The target is a bacterial NMT1/THI5-like protein. Its binding site spans helices and loops, with hydrophobic patches, exposed backbone groups and several charged side chains.

Target sequence: MRIAISALRRLVAALGARSRQLGLAALGLTSLVGSAAADPQLEKTEIRYQGWAGQVTFIELADDLGYLAPLKLKWVGNTISGPQDIQTVVTGDIDIGGAFYGAIIKLIAAKAPIKAVVGYYGSDDNTYSGYYVKEDSPIKTARDLIGKKVAVNTLGAHHEFVLREYLARNGLTPAEAKQVTLVAIPPVTGEQALRQGQVELSTLGGVLRDKALERGGIRRLFADTDVFGNFTGGAYVLRDKFIKDNPNTSPS

The binder is a 64-residue miniprotein with three helices and a short tail.

Starting sequence: SRRQRLVEKIKRFYSGGNKEKDKEFDEFKKEFLEKHGVAPDAPLSDEIFFEFFLAFRREFFGFQ

Structure prediction before any mutation:
Amino acid sequence: MRIAISALRRLVAALGARSRQLGLAALGLTSLVGSAAADPQLEKTEIRYQGWAGQVTFIELADDLGYLAPLKLKWVGNTISGPQDIQTVVTGDIDIGGAFYGAIIKLIAAKAPIKAVVGYYGSDDNTYSGYYVKEDSPIKTARDLIGKKVAVNTLGAHHEFVLREYLARNGLTPAEAKQVTLVAIPPVTGEQALRQGQVELSTLGGVLRDKALERGGIRRLFADTDVFGNFTGGAYVLRDKFIKDNPNTSPS
Amino acid sequence: SRRQRLVEKIKRFYSGGNKEKDKEFDEFKKEFLEKHGVAPDAPLSDEIFFEFFLAFRREFFGFQ
């Protein structure tokens, strides 16, 4: 239950606001903190970022709560995806962006000059997204999903990426995987869509998962943690030059 | 309260005034508060508010 507050404090520290007062918990990837080479006249008081349609982001929440003072946010538009958001950090058009860890690792492997500075949440035995069928469903394996409907919260996001990896690891070809139909539905309707037979598999997480399990009559075919193990779901990144030019520690 | 104003801001961003999206948000909030033992009209602690914010973002948007 303290994960949200800890992630917010780490974000504030990574941006150089009150970094000496917060102490702990920068991600291990920020090896250049404390360099005295940064030019103080070039330190920014303004953080450029992109929003997301329909959601309040972590950094916007931090600003609303006064945690970023004296730093100010500058909204420069909305992103359409995590990969595009962090690519825009790489180009220098924004200062902070966030994405799924796979996208970040791909850019770092391509030698993009960025560092992941704050992981904001992930999945483990308690926080996983589960993929559920009705208890009496004949669906037992990935191949049983061919020709079936699967409910997810958003196309092109975590639920779909996990499903596609599950199908591939269990031997489905791309052509066979295309025969699995994804249906985007509101998360609050996922359990009922499954029980009423609108889909054969539904993705459930958090309190909605827990409530559905309490009601019974469903079983887990797999979870995101079955595919990827325990993981940090995503992180915020900064450009290496931004970190160098805006140090959060004194050299002395 | 400030926490209630922030929850309403999050809801308005999500729904844009759409009645079905308002209903989806309110149902998720209800299930969340029930699971955490919080009465529907009770003040939200900082911890409960932040956990709600994360849970809502995770379930409605996921990560990309």

All structures and binding effects here are computed predictions, not experimental findings. Each variant is made from the best design so far, called the baseline, and compared with it.

Can you assess whether L6I, in the binder's first helix, damages binding to the target?

Result: It doesn't; predicted binding is stable. Like leucine, Ile6 rests against the target's Asp64 and Leu65, and it also reaches Leu61. These similar hydrophobic side chains seem interchangeable here, and the baseline stays.

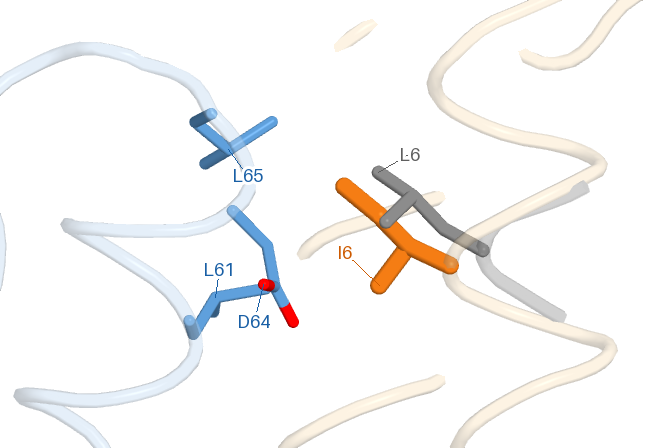
L6I beside target Leu61, Asp64 and Leu65, with the old side chain gray, the new one orange and target residues blue. Throughout, dashed lines are the polar contacts of just the one model drawn; the text counts only contacts that most of the models share.

Is binding gained or reduced with E31L in the second helix and F50I in the third?

Result: Gained, by prediction. Leu31 trades a salt bridge with target Lys211 for packing against it, and loses target Leu208. Ile50 keeps the target's hydrophobic Ala4, Ile5, Leu8 and Leu65 but leaves Leu61. The contacts offer no clear cause, and neither edit can be credited alone. Both enter the baseline.

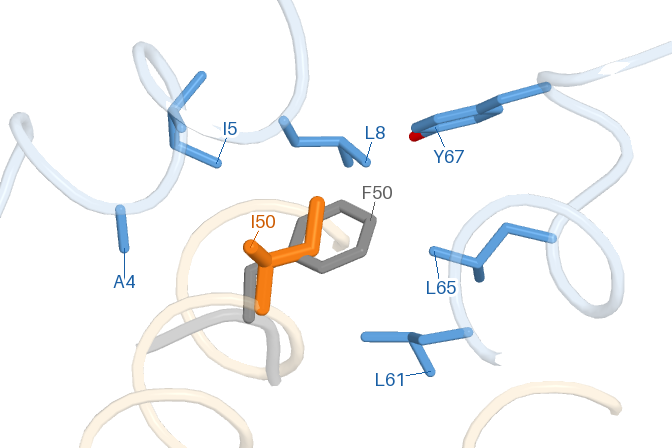
F50I among target Ala4, Ile5, Leu8, Leu61 and Leu65.

Can you tell whether binding gets worse or better with K9N in the first helix and F53K in the third?

Result: Much worse, most likely, with no reliable bound arrangement predicted. Lys9 had a salt bridge to target Asp64, and Phe53 lay against target Val56, Phe58 and Leu61. Removing a charge pair and pushing a charge into a hydrophobic patch could each be costly. The baseline stays.

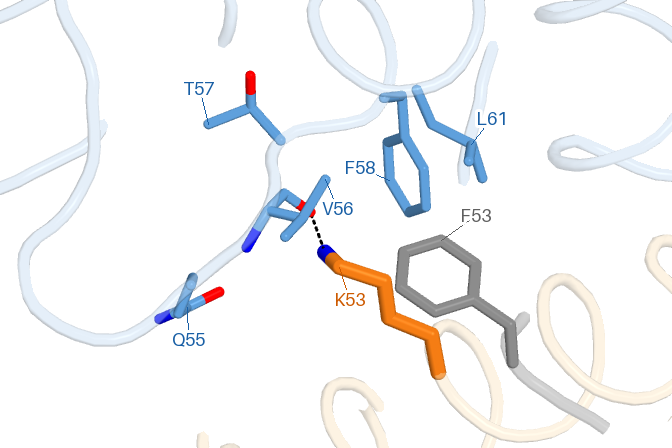
F53K near target Val56, Phe58 and Leu61.

Does E27I, in the second helix, damage binding?

Result: It doesn't; modelled binding holds about level. Glutamate and isoleucine both touch target Val188, which suggests that this contact does not need a charge. The edit is not kept.

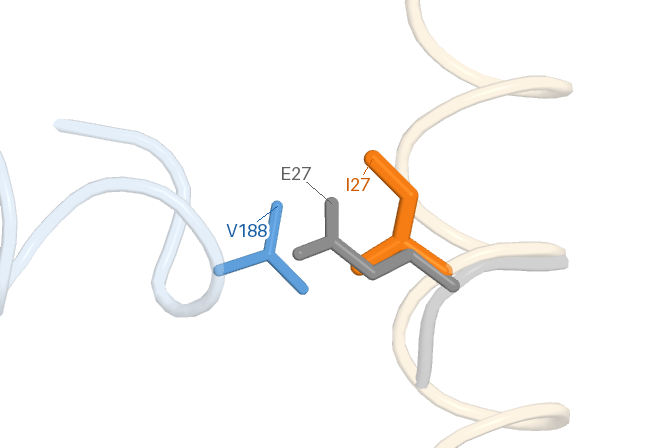
E27I beside target Val188.

Is binding gained or reduced with L31S, in the second helix?

Result: Reduced, by prediction. Ser31 still meets target Lys211, but a small polar side chain probably covers less of the lysine's hydrocarbon stem than leucine does. Leu31 stays.

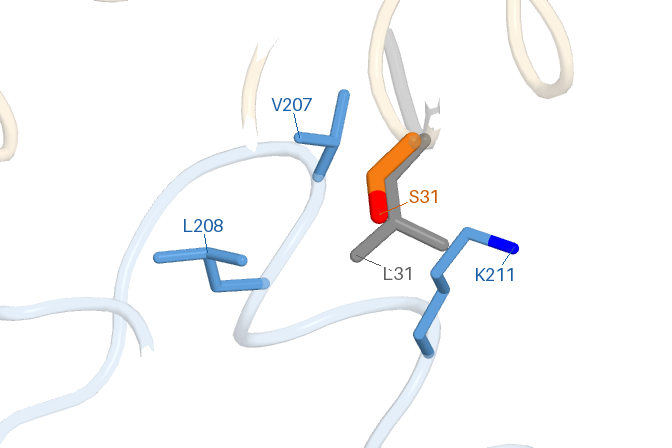
L31S near target Val207, Leu208 and Lys211.

Would binding get worse or better with R2I in the first helix and F60S in the third?

Result: Worse, the prediction suggests. The binder's Arg2 touched target Leu65 and hydrogen-bonded to the backbone of Asp64, whereas Ile2 finds no lasting partner. Phe60 lay against target Pro187, which Ser60 only grazes. Either loss could matter, and both edits are dropped.

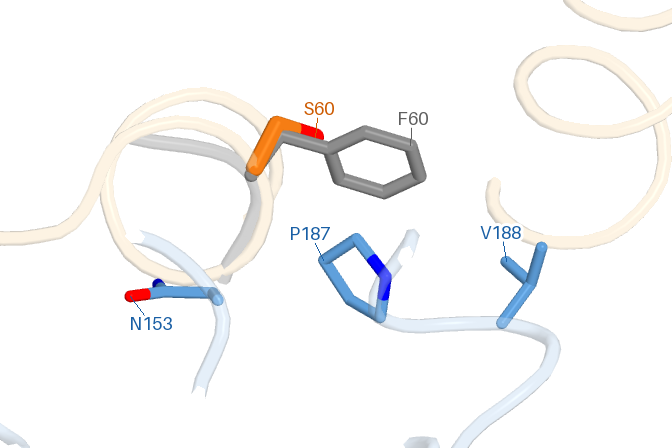
F60S near target Asn153, Pro187 and Val188.

Can you assess whether R58Y in the third helix and G62H in the tail damage binding?

Result: They do; predicted binding suffers greatly, and the binder's placement becomes uncertain. Arg58 had hydrogen-bonded to the backbone of target Gly122 and touched Thr127, while Gly62 skimmed target Asn153. Tyrosine may fail to replace arginine's bond, and histidine may crowd or stiffen the tail. Neither is kept.

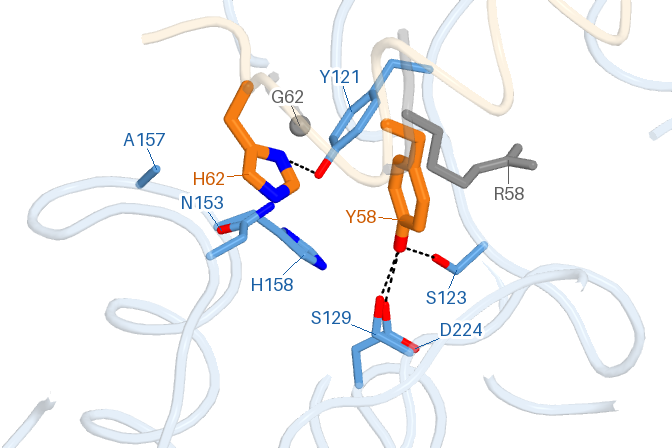
R58Y and G62H near target Tyr121, Ser123, Asn153 and His158.

Is binding gained or reduced with Y14L in the first helix and F63Y in the tail?

Result: Reduced, as modelled. Binder residue 14 only brushes target Gly54 in either form. Tyr63 keeps the target's Tyr121, His158 and Gly233, exchanging Gly122 for Phe100. Its added hydroxyl may be awkward among these rings, but the contacts do not settle the cause. The baseline stays.

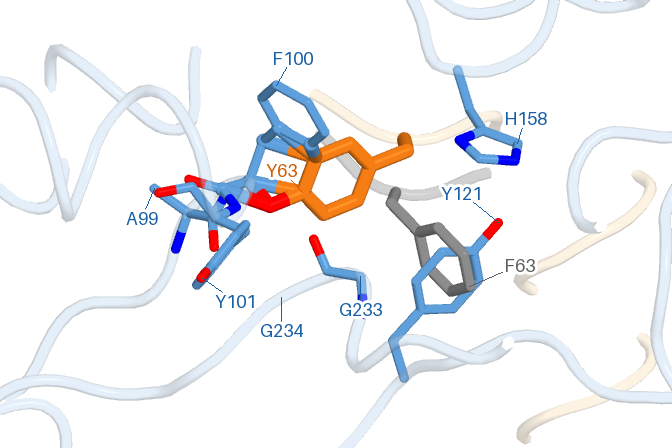
F63Y among target Phe100, Tyr121, His158 and Gly233.

Does binding get worse or better with E24T in the second helix and E59R in the third?

Result: Far worse, by prediction, and no dependable complex emerges. Glu24 had rested on target Pro186 and Val188. Glu59 had fitted against target Gly205, with hydrogen bonds to Asn153 and the Gly206 backbone. A longer, positive arginine plausibly disrupts that fit, though E24T may contribute. Both are discarded.

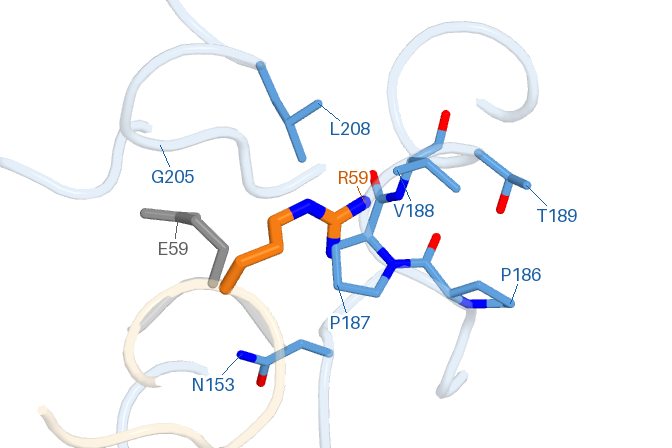
E59R, laid onto the baseline's pose, near target Asn153, Pro187 and Gly205.

Would you expect F28K, in the second helix, to damage binding?

Result: It does; computed binding suffers severely, leaving no trustworthy pose. Phe28 covered target Val207 and Leu208, and charged lysine is probably a poor substitute for a ring on this greasy surface. Phe28 stays.

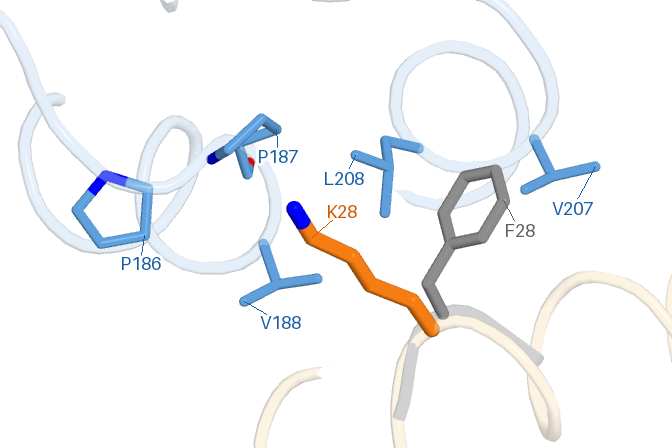
F28K, laid onto the baseline's pose, near target Val188, Val207 and Leu208.

Is binding gained or reduced with R58L and F60V, both in the third helix?

Result: Greatly reduced in the prediction, which cannot place the binder with confidence. Leucine's side chain cannot make Arg58's hydrogen bond to target Gly122, and valine has less reach than Phe60 toward target Pro187. Either could explain the loss, and neither is kept.

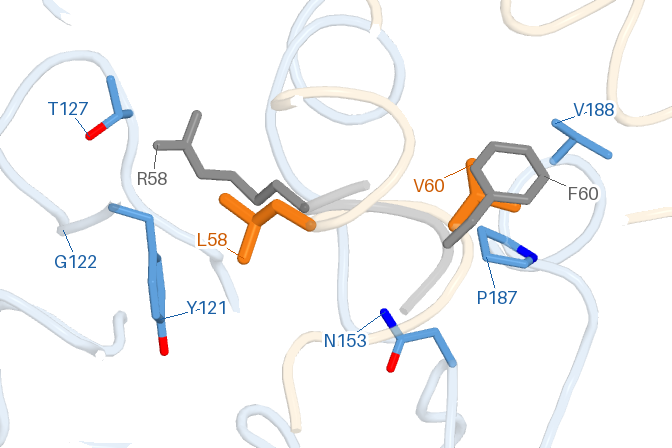
R58L and F60V near target Gly122, Thr127 and Pro187.

Can you tell whether binding gets worse or better with K35I in the second helix and L54D in the third?

Result: Worse is the expected outcome. Ile35 still touches target Val207 but gives up a salt bridge to Asp210. Leu54 lay on target Ala4 and Phe58, whereas Asp54 meets target Leu15. Both the lost charge pair and an acid in hydrophobic surroundings may hurt. The baseline stays.

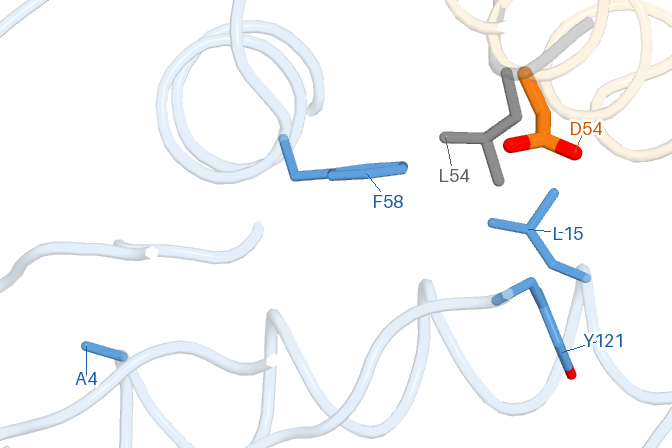
L54D near target Ala4, Leu15, Phe58 and Tyr121.

Do L6I and F13K, both in the first helix, damage binding?

Result: They don't; predicted binding improves. Ile6 keeps target Asp64 and Leu65. Phe13 touched target Gln55 and Val56, while Lys13 lies along target Gly54 and Gln55 and hydrogen-bonds to the latter's backbone. Since L6I alone changes little, F13K probably drives the gain, perhaps because this loop suits a polar partner. Both edits join the baseline.

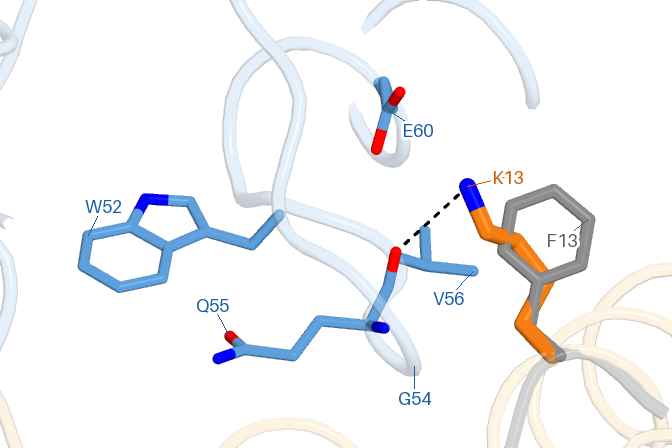
F13K near target Gly54, Gln55, Val56 and Glu60.

Is binding gained or reduced with L31F in the second helix and E51L in the third?

Result: Sharply reduced, as modelled. Phe31 keeps target Lys211 but lacks the contact leucine makes with Val207 in this baseline. Leu51 reaches target Leu15, where glutamate had no consistent partner. The ring may be too bulky, but these modest shifts do not explain so large a drop. Neither edit is kept.

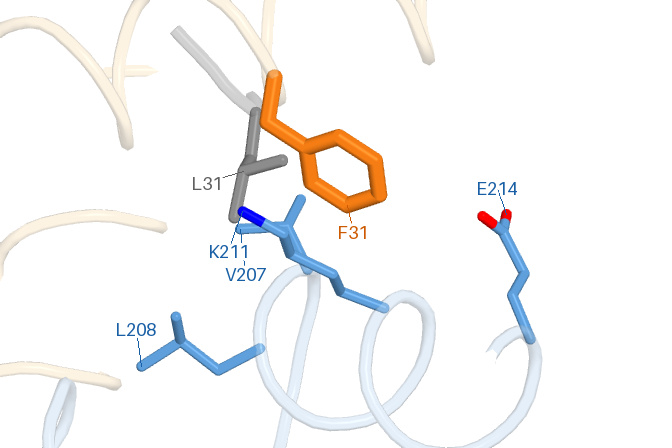
L31F near target Val207, Leu208, Lys211 and Glu214.

Would binding get worse or better with F49V, in the third helix?

Result: Much better, the prediction indicates. Phe49 pressed against target Leu61 and Leu65, which Val49 hardly reaches. Meanwhile, binder Asp46 gains a hydrogen bond to target Tyr67, and binder Ile50 settles against target Leu65. Removing the ring may let the helix seat better, even though binder Lys13 and Phe63 lose hydrogen bonds. F49V joins the baseline.

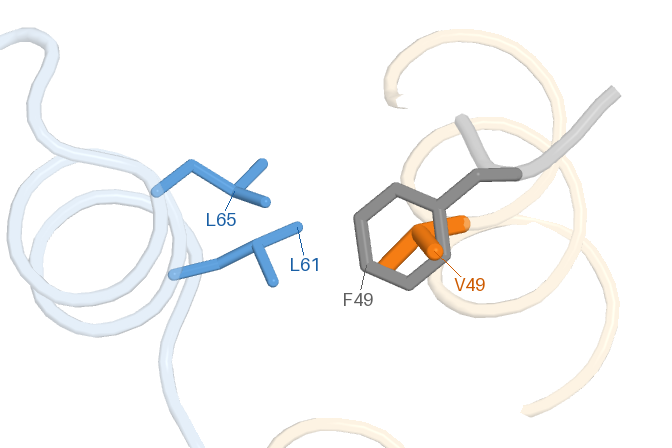
F49V beside target Leu61 and Leu65.

Can you assess whether R3N in the first helix and F53N in the third damage binding?

Result: They don't; modelled binding improves. Arg3 had no stable contact, and Asn3 only grazes target Leu65. Asn53 gives up the ring's packing on target Val56, Thr57 and Phe58, but keeps Leu61 and hydrogen-bonds to the Val56 backbone. A small neutral amide may suit this spot better than the lysine tried earlier, although neither is tested alone. Both edits are carried forward.

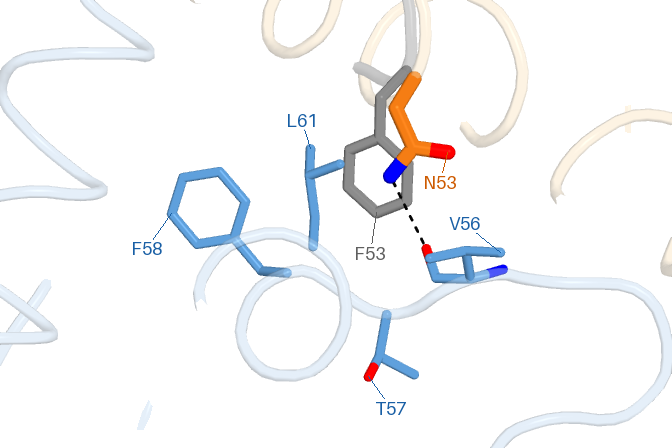
F53N near target Val56, Thr57, Phe58 and Leu61.

Is binding gained or reduced with L31E in the second helix and F63L in the tail?

Result: Neither; predicted binding is about unchanged. Glu31 keeps target Val207 and Lys211 and adds a salt bridge to the lysine. Leu63 retains target Tyr121, His158 and Gly233 and loses Gly122 and Phe231, while its backbone bonds to target Asn153 and His158. Gains and losses may cancel, and the baseline stays.

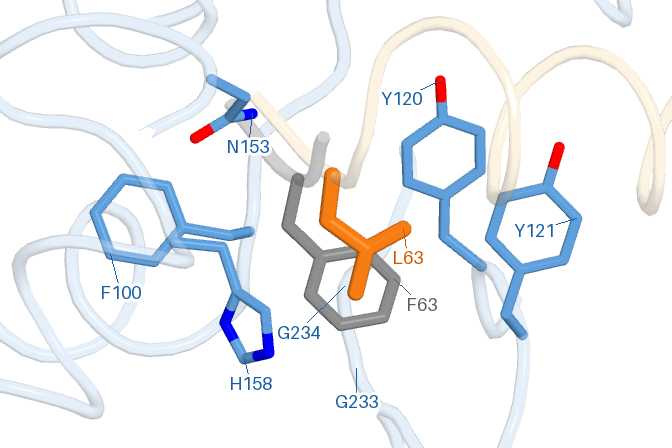
F63L among target Tyr121, Asn153, His158 and Gly233.

The best design overall carries R3N, L6I, F13K, E31L, F49V, F50I and F53N. It is predicted to bind far better than the start, with a confidently modelled interface.

Final sequence: SRNQRIVEKIKRKYSGGNKEKDKEFDEFKKLFLEKHGVAPDAPLSDEIVIEFNLAFRREFFGFQ

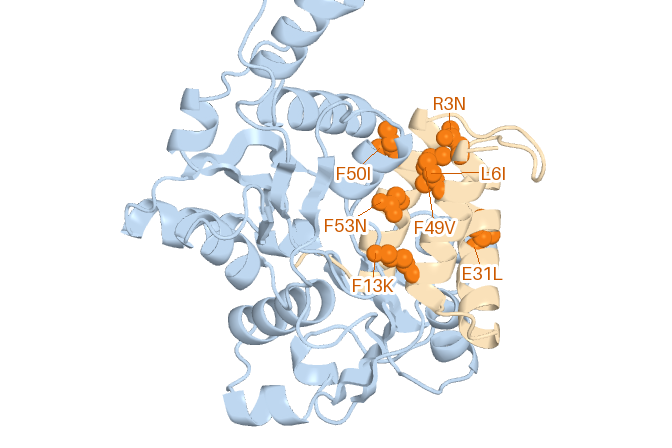
The final complex, with the target pale blue, the binder pale orange and side chains that differ from the start as orange spheres.

For this target, the predictions favor hydrophobic side chains sized to their patches. The clearest case is binder Phe28 on target Val207 and Leu208, where lysine is very costly. Nearby, binder position 31 does well with leucine and may accept glutamate, but fares worse with serine. Binder Ile50 and Leu54 cover the patch around target Ala4, while position 49 does much better with valine than with phenylalanine.

They also favor polar groups that meet the target's charges or backbone. In the final design, binder Lys9, Lys13 and Lys35 pair with target Asp64, Glu60 and Asp210, respectively, and binder Asn53 bonds to the backbone of target Val56. Toward the binder's tail, they favor keeping Arg58 for hydrogen bonds, Glu59 against target Gly205, Phe60 on target Pro187, a small Gly62 and a hydrophobic residue at 63.

On the less direct evidence of paired edits, the predictions argue against lysine at binder position 53, an acid at 54, a charge reversal at 59, a bulky ring at 31, replacing Arg58 or shrinking Phe60.